# Reshaping a nanobody against a thiol peroxidase

Our target was a thiol peroxidase from a candidate division KSB1 bacterium, and our site was a patch of loops bordered by strands and a helix. Every structure and binding effect you'll meet here was computed, not measured.

The target sequence: MAVARAAAVTLGGNPLTLVGPVIKVGDKAPGFTVMGNDWKTVRFDNFGGKPTLISSILSVNTGICDAEIKRFNEEAGKLGDRAQFFTISADLPCSQSIWCGNTGVKNVKTYADHKETSFGLAYGTLVKELRILSRAIFVIDKNGEVSYVEYVPEIGQHPDYDKALAAIQKAAA

The starting nanobody: QVQLQESGGGLVQAGGSLRLSCAASGNTSGLHLMGWYRQAPGKEREFVAAITREGNTAYADSVKGRFTISRDNAKNTVYLQMNSLKPEDTAVYYCASLDDGYWGQGTQVTVSS

Here is the predicted structure of the unmutated complex.
């Protein structure tokens, strides 16, 4: 049962509602169904024993080409097969495909949560009023357990990239 | 690059109405979350309203029921219909792309009593 969490996030200081649980370190990572850039549905019930960083974001707009994306892509390249990096938003798959092509990002996988908001509901990042995902970072270890969580309290703010990268590096060790 | 141009501001008596427009130009294909902020003299910039490409909206409590945000995706234009204006609504109104951080130059709205 999805739980509404009133005033759990802000947009420019304006309180908005998140839907779903608050994921905590030690939780078993919830499964979810998303769509790839090829418009095919992908189900993740587990992550194949591979440490995974999931970045929940508002949109992969063409104007988002910043240090965050570059840092995650670089680290994904360094870790190789030891970890995987996902970026999930409520954008359509075509918008995500264009963004990937324009930015040259090839080590981070992007997925669309637009159809049923399965990820947003399972991880508690769905913004009810706007039907977008709030910013959050989750790291899932090789045992499928959450080892790092950050929910960004203001939609316009960035997550702590240093802590997120340290967490995935530790999980991949 | 995206440029945002506001228009429609001006002087109006309390109880009156104004419609603000925000025209976007440049690479507008990525403009998803658009909004209006305002800044009164001596105050911090504050949220007014937001709208997604799909038409989902959010409003600050101070403007609910009086202001309506809308958009025309074919024209790349966002609107703010402001009714029942109060002197407290006097501010510079800024159009913004909230997920990309693009801001317009602002348009002055002055509500006289």
């Amino acid at each position: 049962m999805a739980v509404a969490r009133a005033a759990a996030v802000t947009l420019g200081g304006n309180p908005l509602t998140l839907v779903g649980p608050v994921i905590k370190v030690g939780d078993k990572a919830p499964g979810f169904t998303v769509m790839g850039n090829d418009w095919k549905t992908v189900r993740f019930d587990n992550f194949g024993g591979k440490p995974t960083l999931i970045s929940s974001i508002l949109s992969v707009n063409t104007g988002i080409c910043d240090a965050e994306i570059k840092r995650f892509n670089e680290e994904a390249g360094k870790l190789g097969d030891r970890a995987q990096f996902f970026t999930i938003s409520a954008d359509l798959p075509c918008s995500q495909s264009i963004w990937c092509g324009n930015t040259g990002v090839k080590n981070v996988k992007t997925y669309a949560d637009h159809k049923e908001t399965s990820f947003g509901l399972a991880y508690g990042t769905l913004v009810k009023e706007l039907r977008i995902l709030s910013r959050a970072i989750f790291v899932i270890d090789k045992n499928g357990e959450v080892s790092y969580v950050e929910y960004v309290p203001e939609i316009g703010q960035h997550p702590d990239y240093d802590k997120a990268l340290a967490a995935i590096q530790k999980a991949a060790a | 690059q995206v440029q945002l141009q506001e228009s429609g501001g001006g002087l109006v008596q309390a109880g009156g109405s104004l419609r603000l427009s925000c025209a976007a130009s440049g690479n507008t294909s990525g403009l998803h979350l658009m909004g209006w902020y305002r800044q009164a003299p001596g105050k911090e910039r504050e949220f007014v309203a937001a709208i997604t490409r799909e038409g989902n909206t959010a409003y600050a409590d101070s403007v609910k029921g009086r202001f309506t945000i809308s958009r025309d995706n074919a024209k790349n234009t966002v609107y703010l219909q402001m009714n029942s204006l109060k002197p407290e609504d006097t501010a510079v109104y800024y159009c913004a792309s909230l997920d990309d951080g693009y801001w317009g130059q602002g348009t002055q709205v002055t509500v006289s009593s």

Numbering runs sequentially along each chain, without an antibody scheme. Swaps always refer to the nanobody.

## 1. G30S+L31Q

We began in CDR1, where G30 grazed target N61 and T62, and L31 grazed N61. Predicted binding strength was lower than for the starting design, which we kept. S30 packed against N61, but Q31 made no steady contact. Contacts also shifted elsewhere, with framework F47 losing target L11, so the cause was unclear.

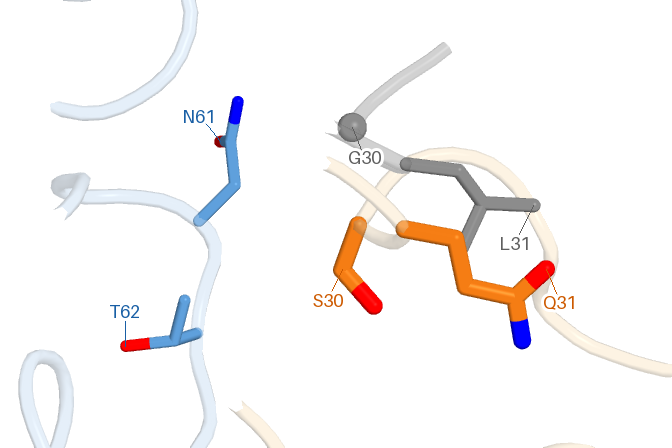
G30S+L31Q near target N61 and T62, with old side chains gray, new ones orange and target residues blue. Here and below, any dashes link polar atoms that lie close in one sampled model; the text counts only contacts that most of the models share.

## 2. N56L+T57Y

In CDR2, N56 packed against target L130 and hydrogen-bonded to its backbone, while T57 brushed E129 and L130. The model suggested far lower affinity, and we dropped the pair. No reliable pose emerged. Leucine's side chain cannot hydrogen-bond, which may have mattered, as may tyrosine's bulk.

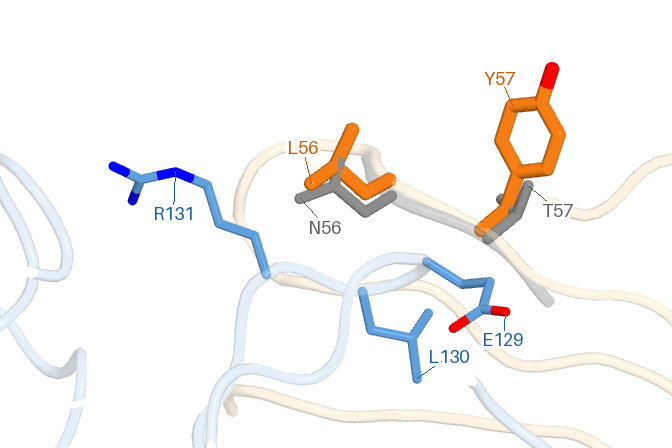
N56L+T57Y near target E129, L130 and R131.

## 3. G30R+Y102R

G30 lay lightly against target N61 and T62; Y102, in CDR3, had no steady contact. With these swaps, predicted affinity rose, giving us a new best design so far. R30 packed against N61, hydrogen-bonded to its backbone and formed a salt bridge with target D66. R102 stayed unengaged, so R30 was the likelier contributor, though neither was tested alone.

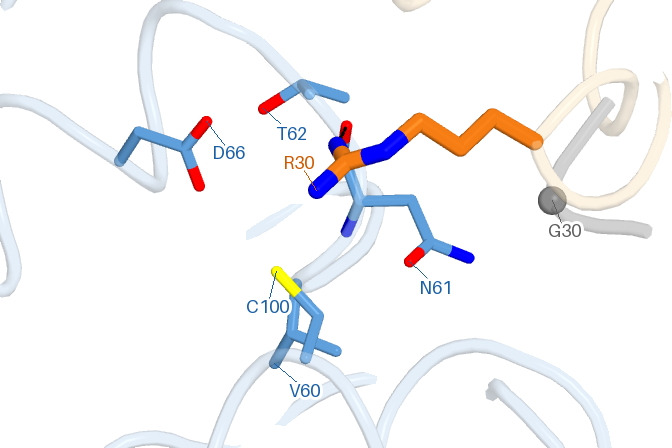
G30R near target N61, T62 and D66.

## 4. N56S+A58R

Back in CDR2, N56 and A58 both rested on target L130, with N56 also bonding to its backbone. Predicted binding was far weaker than for the best design so far, so we discarded this candidate. The model couldn't place it confidently. Serine may have been too short for the hydrogen bond, or arginine too large for alanine's spot.

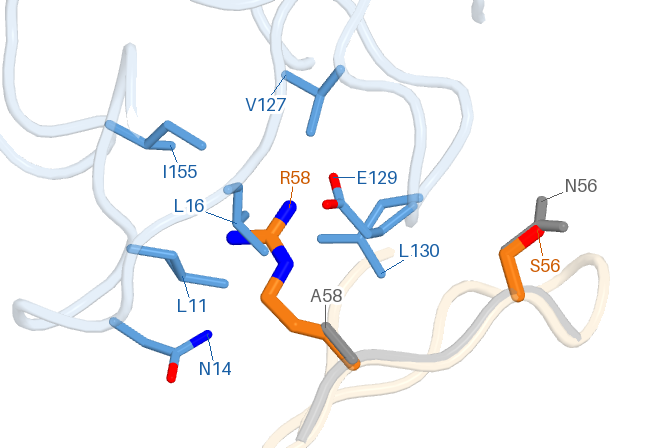
N56S+A58R laid onto the earlier pose, near target E129 and L130.

## 5. A50V+R53W+N56R+Y59W

Here A50 grazed target L11 and L130, R53 had no steady partner, N56 held L130's backbone, and Y59 brushed N14. The model put affinity far lower, and nothing carried forward. V50 packed against both leucines, but neither tryptophan engaged. R56 lost the hydrogen bond and brought its positive charge close to target R131, plausibly a double penalty.

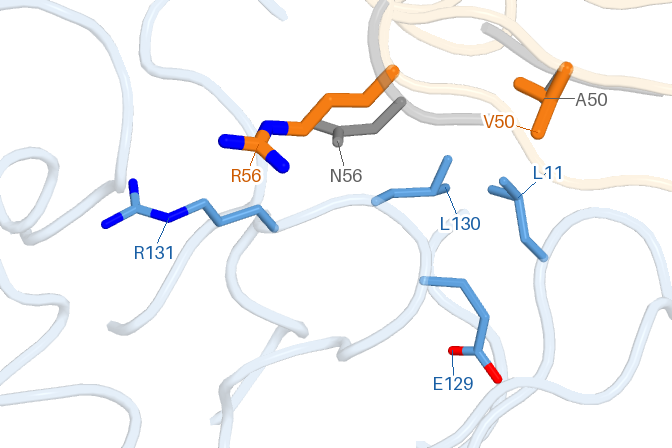
A50V+N56R near target L11, L130 and R131.

## 6. T52W+Y59S

T52 packed against target L130, and Y59 just reached N14. With both replaced, computed affinity fell sharply, and we moved on without them. There was no trustworthy pose. Perhaps tryptophan overfilled the space beside L130, although Y59S could have contributed.

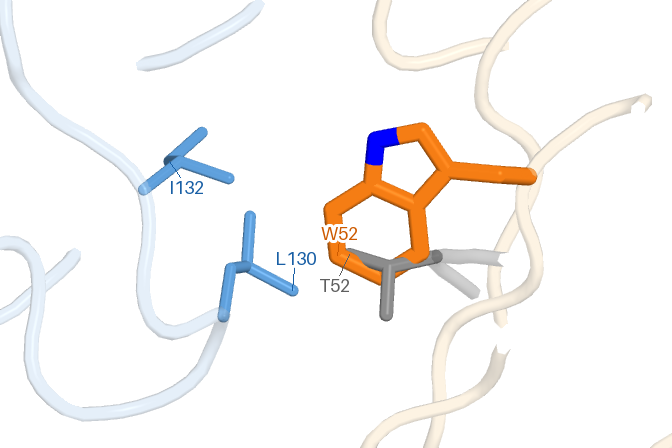
T52W near target L130 and I132.

## 7. R30S+R53Y+T57N+D99L

R30 engaged target N61 and D66, R53 had no steady contact, T57 skimmed E129 and L130, and CDR3's D99 leaned on T62. Predicted binding was far below that of the best design so far, which stood. With four swaps and no dependable pose, we couldn't identify the cause.

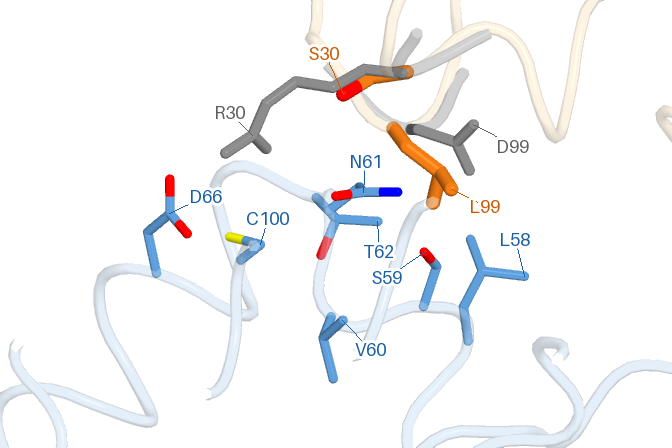
R30S+D99L laid onto the earlier pose, near target N61, T62 and D66.

## 8. L33Q+L98K

Now consider two nanobody leucines: L33 packed against target L11 and L58, and L98 against L11. The model suggested much lower affinity, so both leucines stayed. The candidate found no convincing pose, probably because polar and charged side chains are costly to bury against a hydrophobic surface.

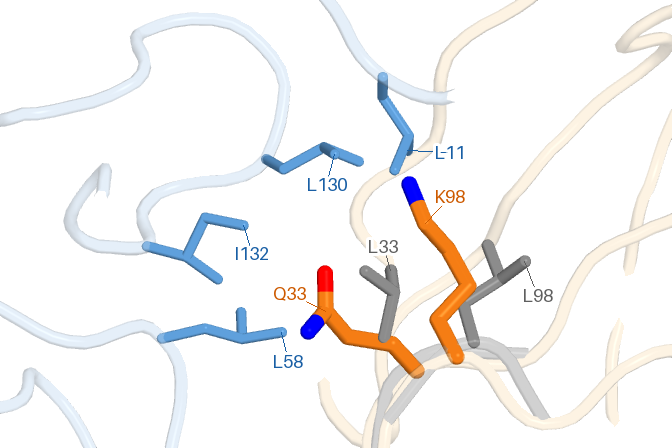
L33Q+L98K laid onto the earlier pose, near target L11 and L58.

## 9. H32F+E54D+D100S+R102Y

H32 grazed target D91 and I132, D100 grazed N61 and T62, and neither E54 nor R102 had a steady partner. Once these swaps were in, predicted affinity was lower, and we set them aside. F32 packed against target S59, T62 and I132, S100 brushed G63, and the other two stayed unengaged. Those contacts didn't explain the decline.

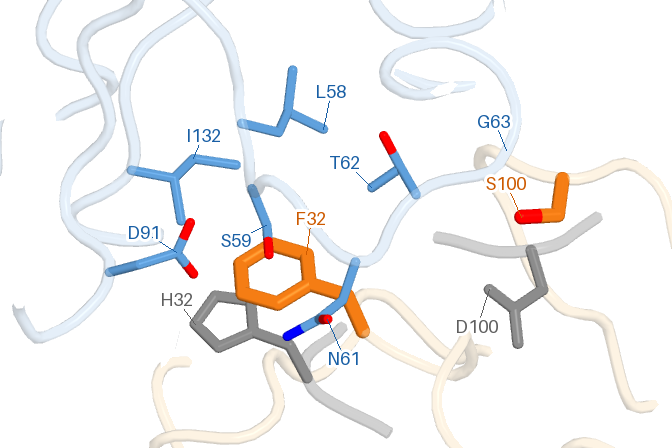
H32F+D100S near target S59, T62, G63 and I132.

## 10. R30S+H32F+L98F+R102Y

R30 held target N61 and D66, H32 skimmed D91 and I132, L98 sat on L11, and R102 had no steady contact. Predicted binding was stronger, and this became the best design so far. F32 packed against S59 and I132, and F98 against L11. S30 only grazed N61, and Y102 stayed unengaged.

Aromatic packing may have outweighed the lost salt bridge. But remember that H32F+R102Y also appeared in the previous candidate, so the accompanying swaps evidently mattered.

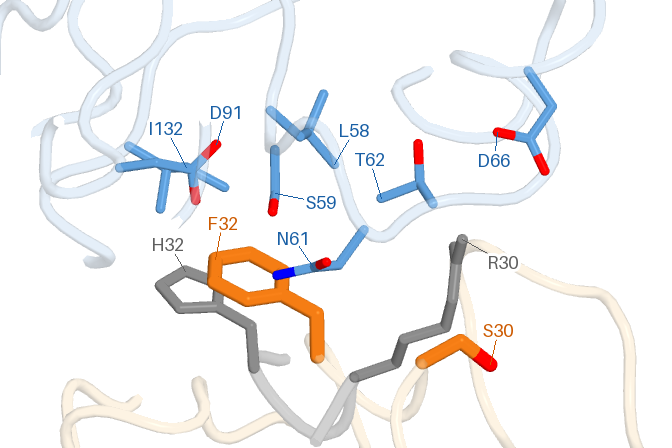
R30S+H32F near target S59, N61, D66 and I132.

## 11. R53M+T57H

R53 now brushed target N61, while T57 brushed E129 and L130. The model left affinity about where it was, so we kept the existing design. M53 made no steady contact, and H57 grazed the same residues as threonine. Elsewhere, D99 gained target I64 and A58 lost L130. Both swapped positions seemed peripheral.

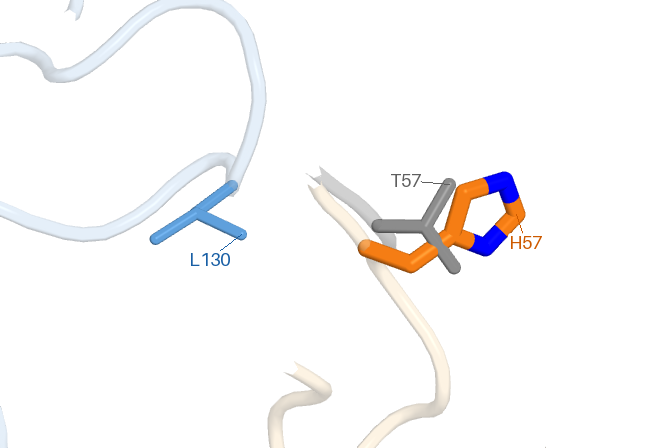
T57H near target L130.

## 12. F32P+E54A

F32 packed against target S59 and I132, and E54 had no steady contact. With this pair, predicted affinity rose, and we carried it forward. P32 kept only S59, and A54 stayed unengaged. But S30 now hydrogen-bonded to S59 and L33 reached target L130, while D100 lost a hydrogen bond to target G63's backbone. Proline may have stiffened CDR1 in a useful shape, though we couldn't separate it from E54A.

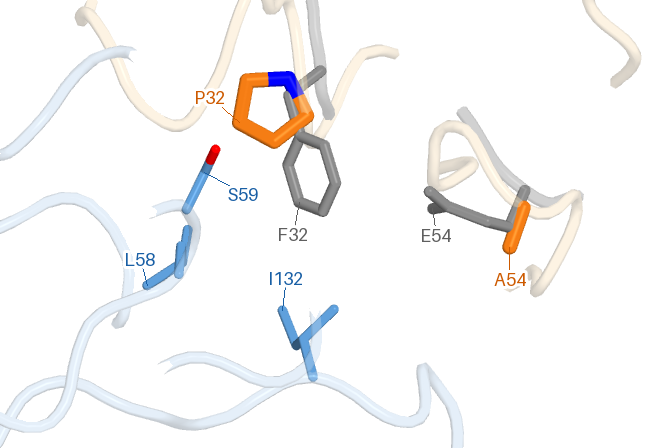
F32P+E54A, with target L58, S59 and I132 drawn.

## 13. L33M+D99Y

L33 lay against target L11 and L130. D99 packed against L58, hydrogen-bonded to T62 and formed a salt bridge with R135. Predicted binding was far weaker than for the best design so far, and we rejected the pair. No pose was reliable. Tyrosine may have crowded the site, or methionine may have fitted less well than branched leucine.

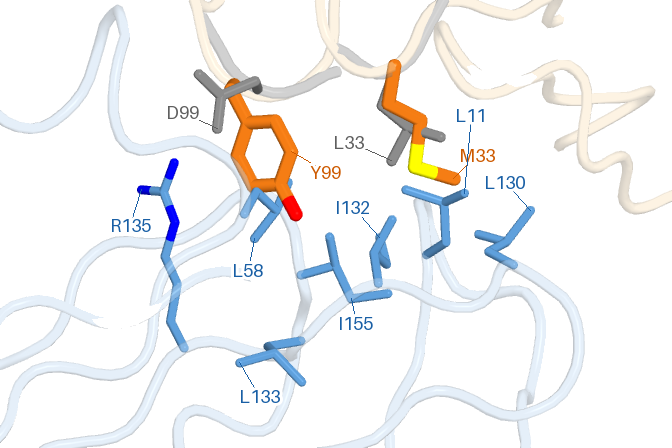
L33M+D99Y laid onto the earlier pose, near target L11, L58, L130 and R135.

## 14. S30A+D99T

S30 hydrogen-bonded to target S59, and D99 engaged L58, T62 and R135. The model suggested essentially unchanged affinity, so we didn't adopt these swaps. A30 packed against N61, T99 against L58 and T62, and P32 gained T62. Notice that the hydrogen bonds and salt bridge disappeared; packing may have compensated.

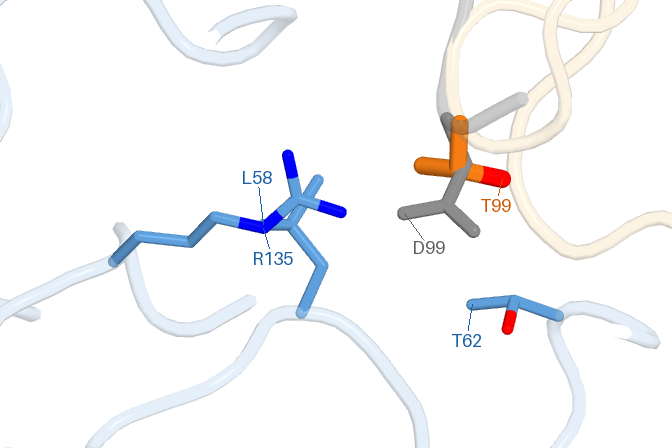
D99T near target L58, T62 and R135.

## 15. P32I+L33N

P32 rested on target S59, and L33 on L11 and L130. Once both were swapped, predicted affinity plunged, and we kept the originals. The model found no convincing pose. Asparagine probably suited those leucines poorly, and losing proline may have loosened the loop.

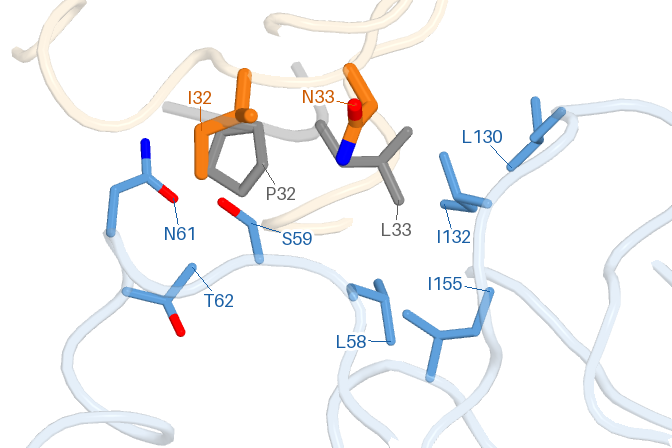
P32I+L33N laid onto the earlier pose, near target L11, S59 and L130.

## What the target asked for

The best design overall was candidate 12, which differed from the start by G30S+H32P+E54A+L98F. Its predicted binding was far stronger, with moderate confidence in the modelled interface.

The final sequence: QVQLQESGGGLVQAGGSLRLSCAASGNTSSLPLMGWYRQAPGKEREFVAAITRAGNTAYADSVKGRFTISRDNAKNTVYLQMNSLKPEDTAVYYCASFDDGYWGQGTQVTVSS

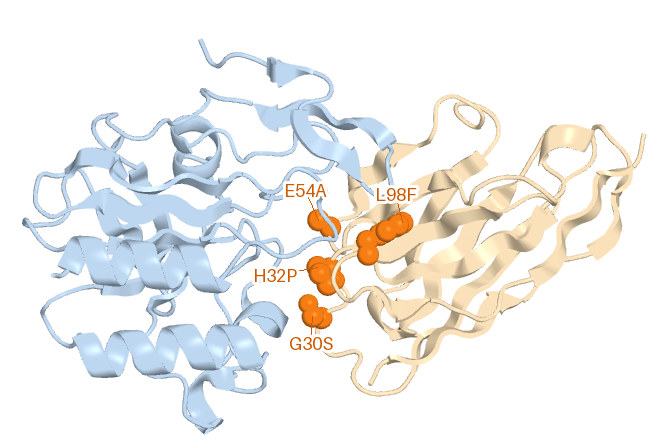
The final complex, with the target pale blue, the nanobody pale orange and changed side chains as orange spheres.

The predictions favored hydrophobic cover for target L11, supplied by nanobody L33, F47 and F98, with Y37 against neighboring G12. Around target L130, they favored L33, compact T52 and A58, and N56 for its backbone hydrogen bond. Every candidate that replaced L33 or N56 fared far worse, though always with other swaps present.

Along the target's stretch from L58 to T62, the favored combination was proline at nanobody position 32 with small side chains at 30 and 99. Serine and aspartate made polar contacts there, but alanine and threonine together did about as well.

The predictions argued against polar replacements facing L11, bulky side chains at 52 or 58, and positive charge at 56, beside target R131.